The target was a VOC domain-containing protein from Bacteroidota, or possibly one domain of it. Its site combined hydrophobic side chains on several strands with a positively charged helix and neighbouring loops.

The target sequence was: MENRLQFHHVGTLVDNMDDAIKHYSELFGPDNISPVIAIGSQNVNVCFVKMADESFIELVESCSEDSVVARLVKKRVTYYHIGYKVDNITATVSELEQMDYRPMEYFYSEAFEGKRCIFLFSPDTHLIELIEK

The starting design was a 78-residue, three-helix minibinder: MMTQNEFIDLLKRKIRDGKKELEENFDIDGNPRARELYEEGKAILAELEEVYRRNEPNADRVYMYARSVILRMRAALA

Computed backbone of the complex, before any changes:
Amino acid sequence: MENRLQFHHVGTLVDNMDDAIKHYSELFGPDNISPVIAIGSQNVNVCFVKMADESFIELVESCSEDSVVARLVKKRVTYYHIGYKVDNITATVSELEQMDYRPMEYFYSEAFEGKRCIFLFSPDTHLIELIEK
Amino acid sequence: MMTQNEFIDLLKRKIRDGKKELEENFDIDGNPRARELYEEGKAILAELEEVYRRNEPNADRVYMYARSVILRMRAALA
């Protein structure tokens, strides 16, 4: 692909954000845990665990039965998606569509200073997120 | 480029195939986990049909759950 995907995070569903933060604080140290941020359009809370060089584990907690992940959490799904930063999100979406990726709806994320984000399904049902730099 | 209807058809096909394989590999009435997955497959097919029929513009919750059903069927059959 001409547009590069810069790895940013692995999205991981958690049953309880407070418990997950305690665990990851012990594992990675409390200085590497972000504040909890609510993502209104997705009805989730997120928290980033810094690993190295701008790479993160994104802890995702469902806020309501209306969240995009509520039924996944009920079924004990854990690994959710991989997130990438991109310079040109619309061009990157177009290239992925040519590879039979199915884009979902754009949203703006409080976790990324209101930057534009989008999830895509691969033909093999892998889930990725693009985040506009 | 895949349209929304083509994507729905792809998801439906993967779910139908998974349901058929569950029937072929399990006694659905005697295996609670396989029965639950089979019934989930029936339910999400109905939801996908409703998305198609209404041409819903924001069906991400349905697609996310459909993916989960497909993957869990594959895991049960592995």

All structures and outcomes were computed, and none was measured. Throughout, edited residues belong to the binder and their contact partners to the target.

The first step put leucine in place of Glu47, which formed a salt bridge from helix 2 to Arg71, and histidine in place of Met64, which lay on helix 3 against Phe119, Phe121 and Leu127. Benchmarked against the start, the variant ranked far lower for predicted binding. No reliable pose emerged. Either the lost charge pair or a polar ring among hydrophobic residues could have been responsible.

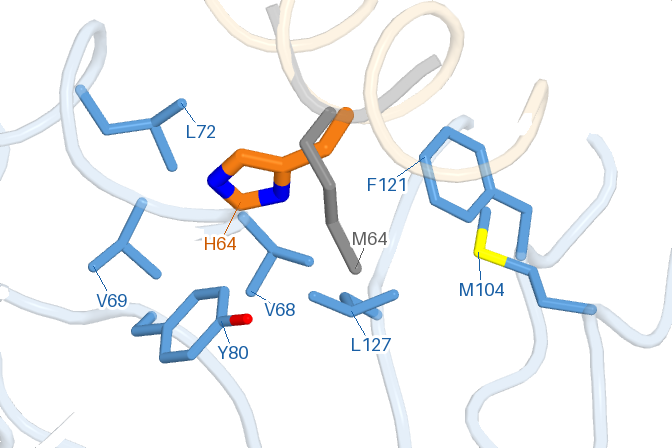
Histidine (orange) in place of Met64 (gray), overlaid on the earlier pose, with target residues including Leu72, Phe121 and Leu127 in blue. Dashes in these pictures mark polar contacts in a single prediction; the text counts only contacts that most of the models share.

Next came leucine in place of Arg61 and arginine in place of Tyr65, both on helix 3. Arg61 had hydrogen-bonded to the Glu65 backbone, close to the like-charged Arg71, on which Tyr65 rested. Predicted binding deteriorated sharply. The binder could not be placed confidently, perhaps because a hydrogen bond was removed or because the new arginine repelled target Arg71.

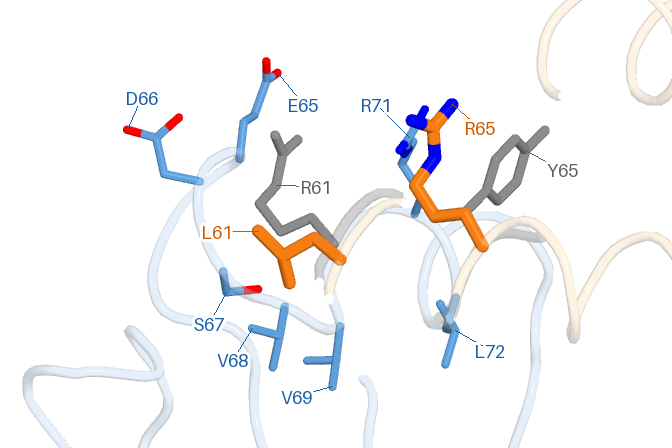
Leucine in place of Arg61 and arginine in place of Tyr65, overlaid on the earlier pose near target Glu65 and Arg71.

The third step tried leucine in place of Arg67, a helix 3 residue that touched Phe121, Thr125 and Leu127 and hydrogen-bonded to the Thr125 backbone. The expected effect was weaker binding. The pose was uncertain, leaving no contacts to explain the result.

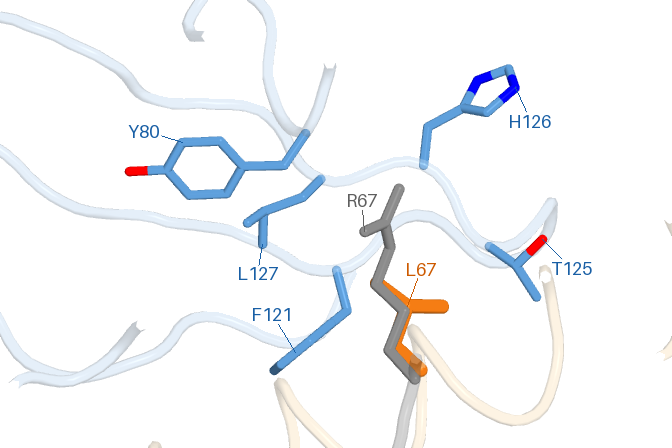
Leucine in place of Arg67, near target Phe121, Thr125 and Leu127.

With phenylalanine in place of Asp60, which met Met104 from helix 3, modelled binding became far tighter. The ring reached Val68, Met104, Phe119 and Phe121, a hydrophobic patch that presumably suited it better than a carboxylate. Elsewhere, binder Met64 exchanged target Phe119 for Leu72, and binder Leu10 gained target Pro123. The edit was carried forward.

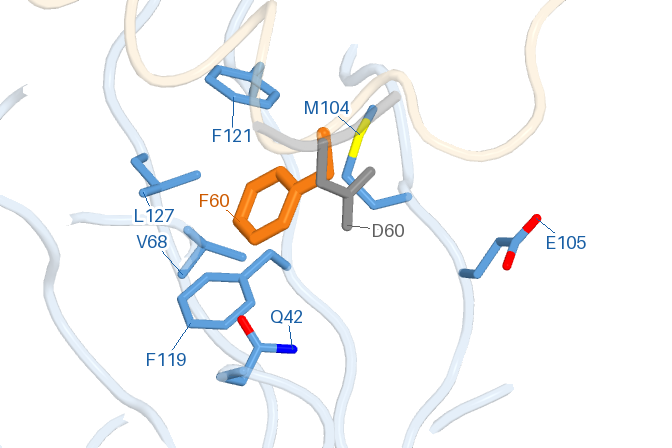
Phenylalanine in place of Asp60, among target Val68, Met104, Phe119 and Phe121.

The fifth step combined aspartate in place of Glu36, the helix 2 salt-bridge partner of Lys75, with phenylalanine in place of Tyr65, which lay against Arg71. The prediction was an impairment relative to the best design so far. Phe65 touched Arg71 and Lys75, but Asp36 held no steady contact, and binder Ser68 lost target Leu72. The shorter acid may have fallen out of reach, although the missing hydroxyl could also have mattered.

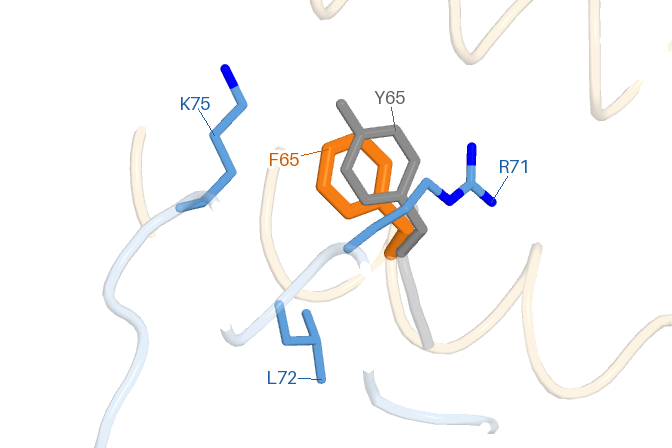
Phenylalanine in place of Tyr65, near target Arg71 and Lys75.

Glutamine in place of Tyr65 then altered the same Arg71 contact on its own. Against the best design so far, this variant ranked far lower for predicted binding. It had no dependable pose. A flexible amide probably offered the arginine less surface to lie on than a flat ring.

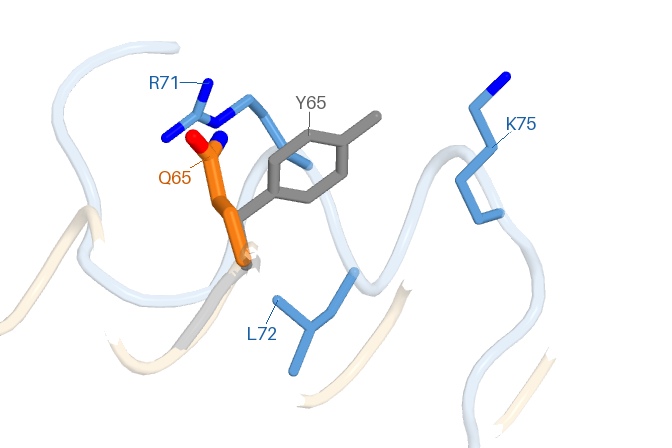
Glutamine in place of Tyr65, overlaid on the earlier pose near target Arg71.

The seventh step placed tryptophan in place of Glu47, the acid paired with Arg71. Computed binding deteriorated greatly, and the binder's position was unresolved. A bulky, neutral indole could not supply the salt bridge, which suggested that the charge mattered.

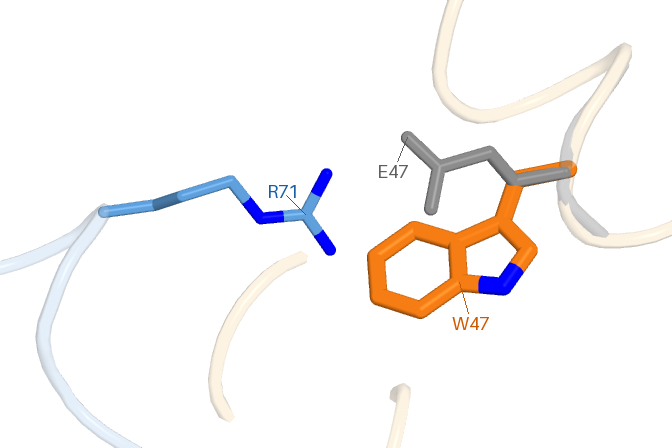
Tryptophan in place of Glu47, overlaid on the earlier pose beside target Arg71.

Alanine in place of Arg67 changed the side chain that had contacted Phe121, Thr125 and Leu127. The expected effect was stronger binding, and the edit was kept. Alanine only grazed Phe121 and Thr125, while binder Met64 gained contact with target Phe121. Since leucine had fared worse here, albeit in an earlier design, small size seemed a likelier explanation than removal of the charge.

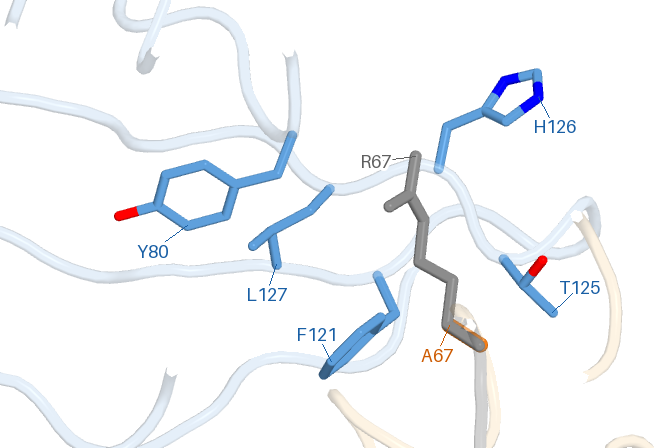
Alanine in place of Arg67, near target Phe121 and Thr125.

When tyrosine was introduced in place of Lys14, which rested on Thr125 from helix 1, modelled binding became far looser. No trustworthy pose was found. A rigid ring may have fitted beside this target loop less easily than flexible lysine.

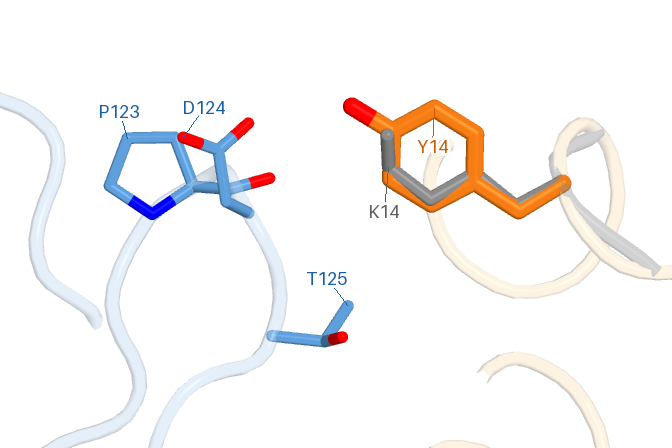
Tyrosine in place of Lys14, overlaid on the earlier pose near target Asp124 and Thr125.

The tenth step put aspartate in place of Tyr63, which covered Met104 and Phe121 from helix 3. The prediction was a large impairment. Aspartate retained only Phe121, and the losses elsewhere included the contact of binder Met64 with target Leu127. A short, charged group was probably a poor cover for this hydrophobic surface.

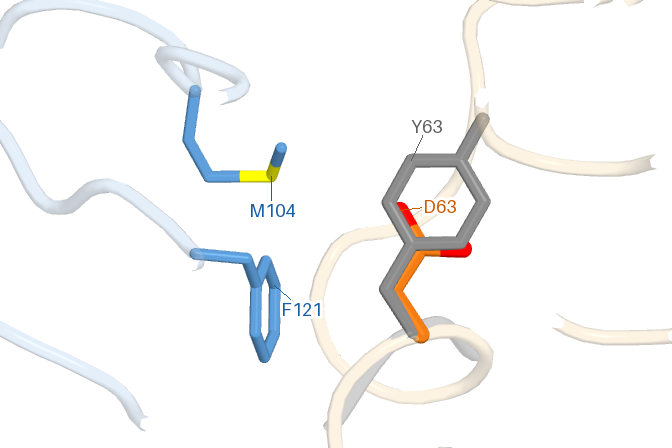
Aspartate in place of Tyr63, beside target Met104 and Phe121.

Tryptophan in place of Phe7, which lay on helix 1 against Arg102 and Phe121, came together with glycine in place of Ala67, which brushed Phe121 and Thr125. The variant ranked about equally with the best design so far for predicted binding and was not adopted. Trp7 added Thr125, but binder Lys14 lost that partner and Gly67 scarcely reached it. Gains and losses may have cancelled.

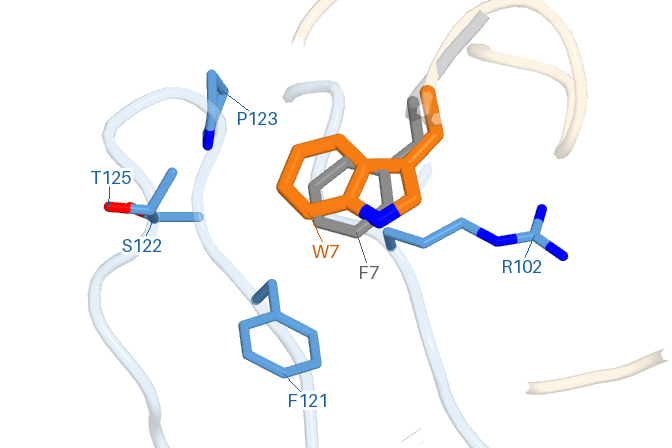
Tryptophan in place of Phe7, near target Arg102, Phe121 and Thr125.

The twelfth step tried lysine in place of Arg61, which by then touched Val68 and hydrogen-bonded to the backbones of Glu65 and Ser67. Predicted binding held roughly steady, and arginine stayed. Lysine kept Val68 and bonded to the Asp66 backbone instead, suggesting that either long, basic side chain could serve this loop.

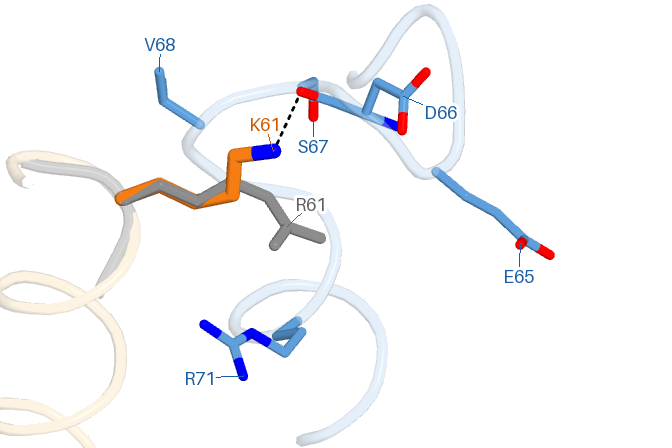
Lysine in place of Arg61, near target Glu65, Asp66, Ser67 and Val68.

Next were lysine in place of Gln4, on helix 1 at the fringe of Arg102, and leucine in place of Met64, then touching Leu72, Tyr80, Phe121 and Leu127. The expected effect was stronger binding, and both edits were retained. Lys4 remained marginal, whereas Leu64 traded Leu127 for Val68. Branched leucine may have fitted the hydrophobic cluster better, though neither edit was tested alone.

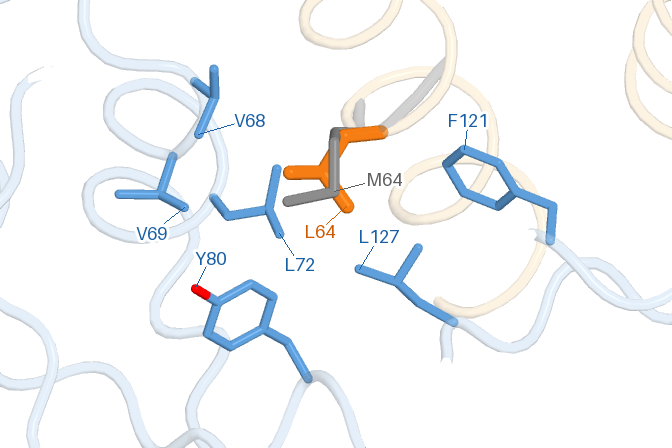
Leucine in place of Met64, among target Val68, Leu72, Tyr80 and Phe121.

With arginine in place of Ser68, which sat on helix 3 against Leu72, modelled binding became much looser. The arginine reached Val77 instead, and binder Arg72 lost contact with target Lys75. A long cation was plausibly unwelcome so close to the target's basic helix.

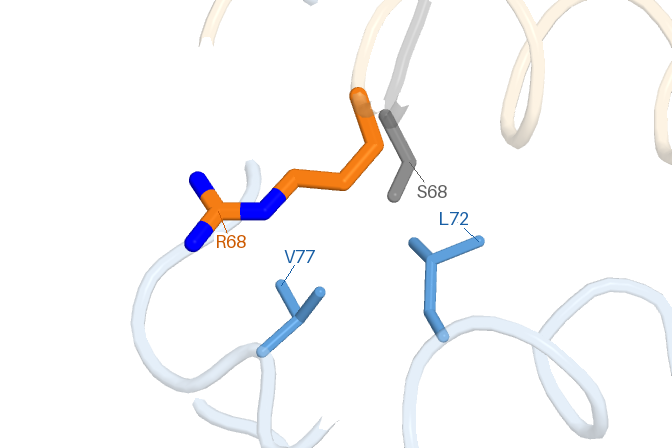
Arginine in place of Ser68, near target Leu72 and Val77.

The fifteenth step put aspartate in place of Glu47, still salt-bridged to Arg71. The prediction was a severe impairment, with no well-defined pose. Because the charge was preserved, the bridge appeared to need the reach of glutamate as well, a reading consistent with the leucine and tryptophan variants.

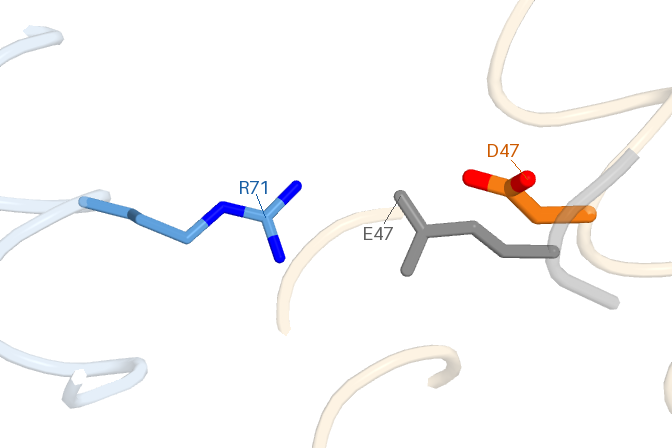
Aspartate in place of Glu47, beside target Arg71.

Phenylalanine in place of Lys4, which skimmed Arg102, was paired with glutamine in place of Leu71, which leaned on His126 from helix 3. Compared with the best design so far, the variant ranked higher for predicted binding, and both edits were carried forward. Phe4 hardly touched Arg102, while Gln71 hydrogen-bonded to the backbone and side chain of Thr125. Those bonds offered a plausible reason, but the two contributions could not be separated.

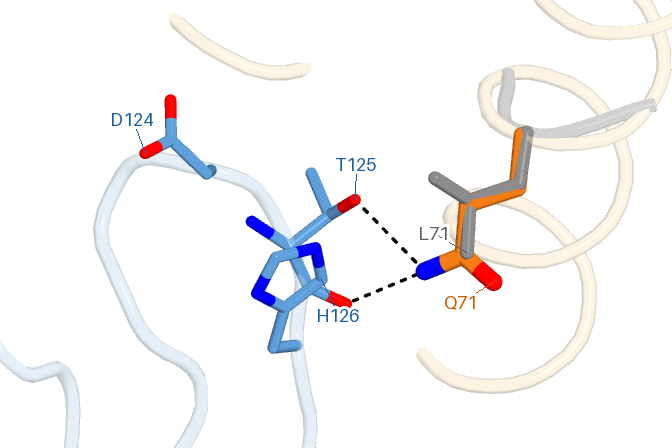
Glutamine in place of Leu71, near target Thr125 and His126.

The seventeenth step combined glutamine in place of Lys14, which touched Thr125, with glycine in place of Leu64, which contacted Val68, Leu72 and Phe121. Computed binding deteriorated steeply, and no convincing pose remained. Glycine would remove central packing and could destabilize helix 3, although the loss of lysine may have contributed too.

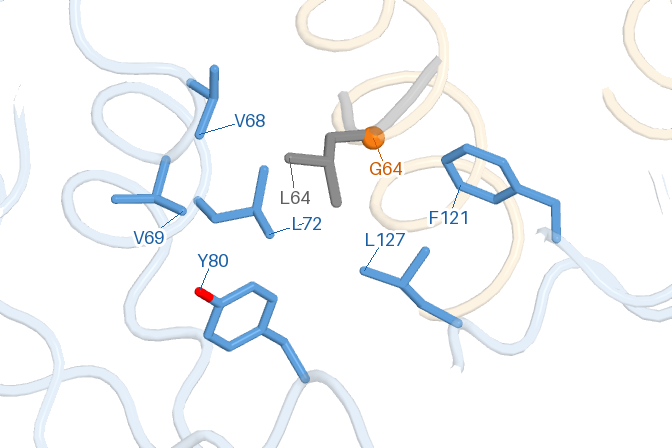
Glycine in place of Leu64, overlaid on the earlier pose near target Val68, Leu72 and Phe121.

The best design overall came from the sixteenth step and differed from the start in carrying Phe4, Phe60, Leu64, Ala67 and Gln71. It ranked far above the start for predicted binding, with a confidently modelled interface.

Its sequence was: MMTFNEFIDLLKRKIRDGKKELEENFDIDGNPRARELYEEGKAILAELEEVYRRNEPNAFRVYLYAASVIQRMRAALA

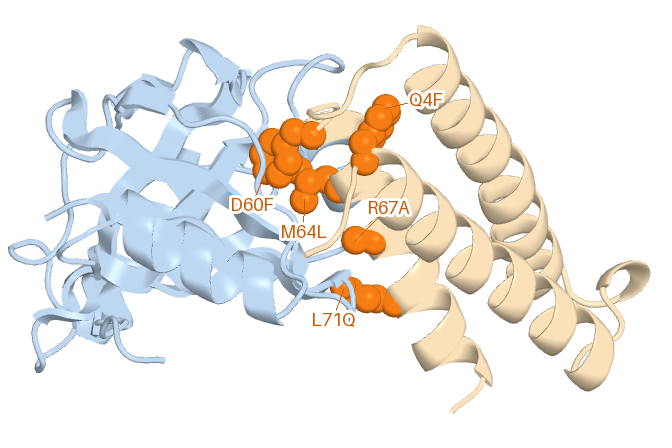
The final complex, with the target pale blue, the binder pale orange and side chains that differ from the start as orange spheres.

Taken together, the predictions favoured a binder whose third helix presented a hydrophobic face to target Val68, Leu72, Met104, Phe119 and Phe121, with aromatic rings at binder positions 60 and 63 and leucine or methionine at 64. Along the target's basic helix, they favoured glutamate at binder position 47 and tyrosine at 65 for Arg71, with glutamates at 36 and 40 pairing with Lys75, although position 40 was never varied. Binder position 67 did best with alanine, 61 accepted arginine or lysine, and 14 preferred lysine to tyrosine. Glutamine at 71 was supported only alongside phenylalanine at 4. The changes to avoid, by these predictions, were shortening or neutralizing the acid at 47, placing arginine at 68, and putting polar residues or glycine at the hydrophobic positions 60, 63 and 64.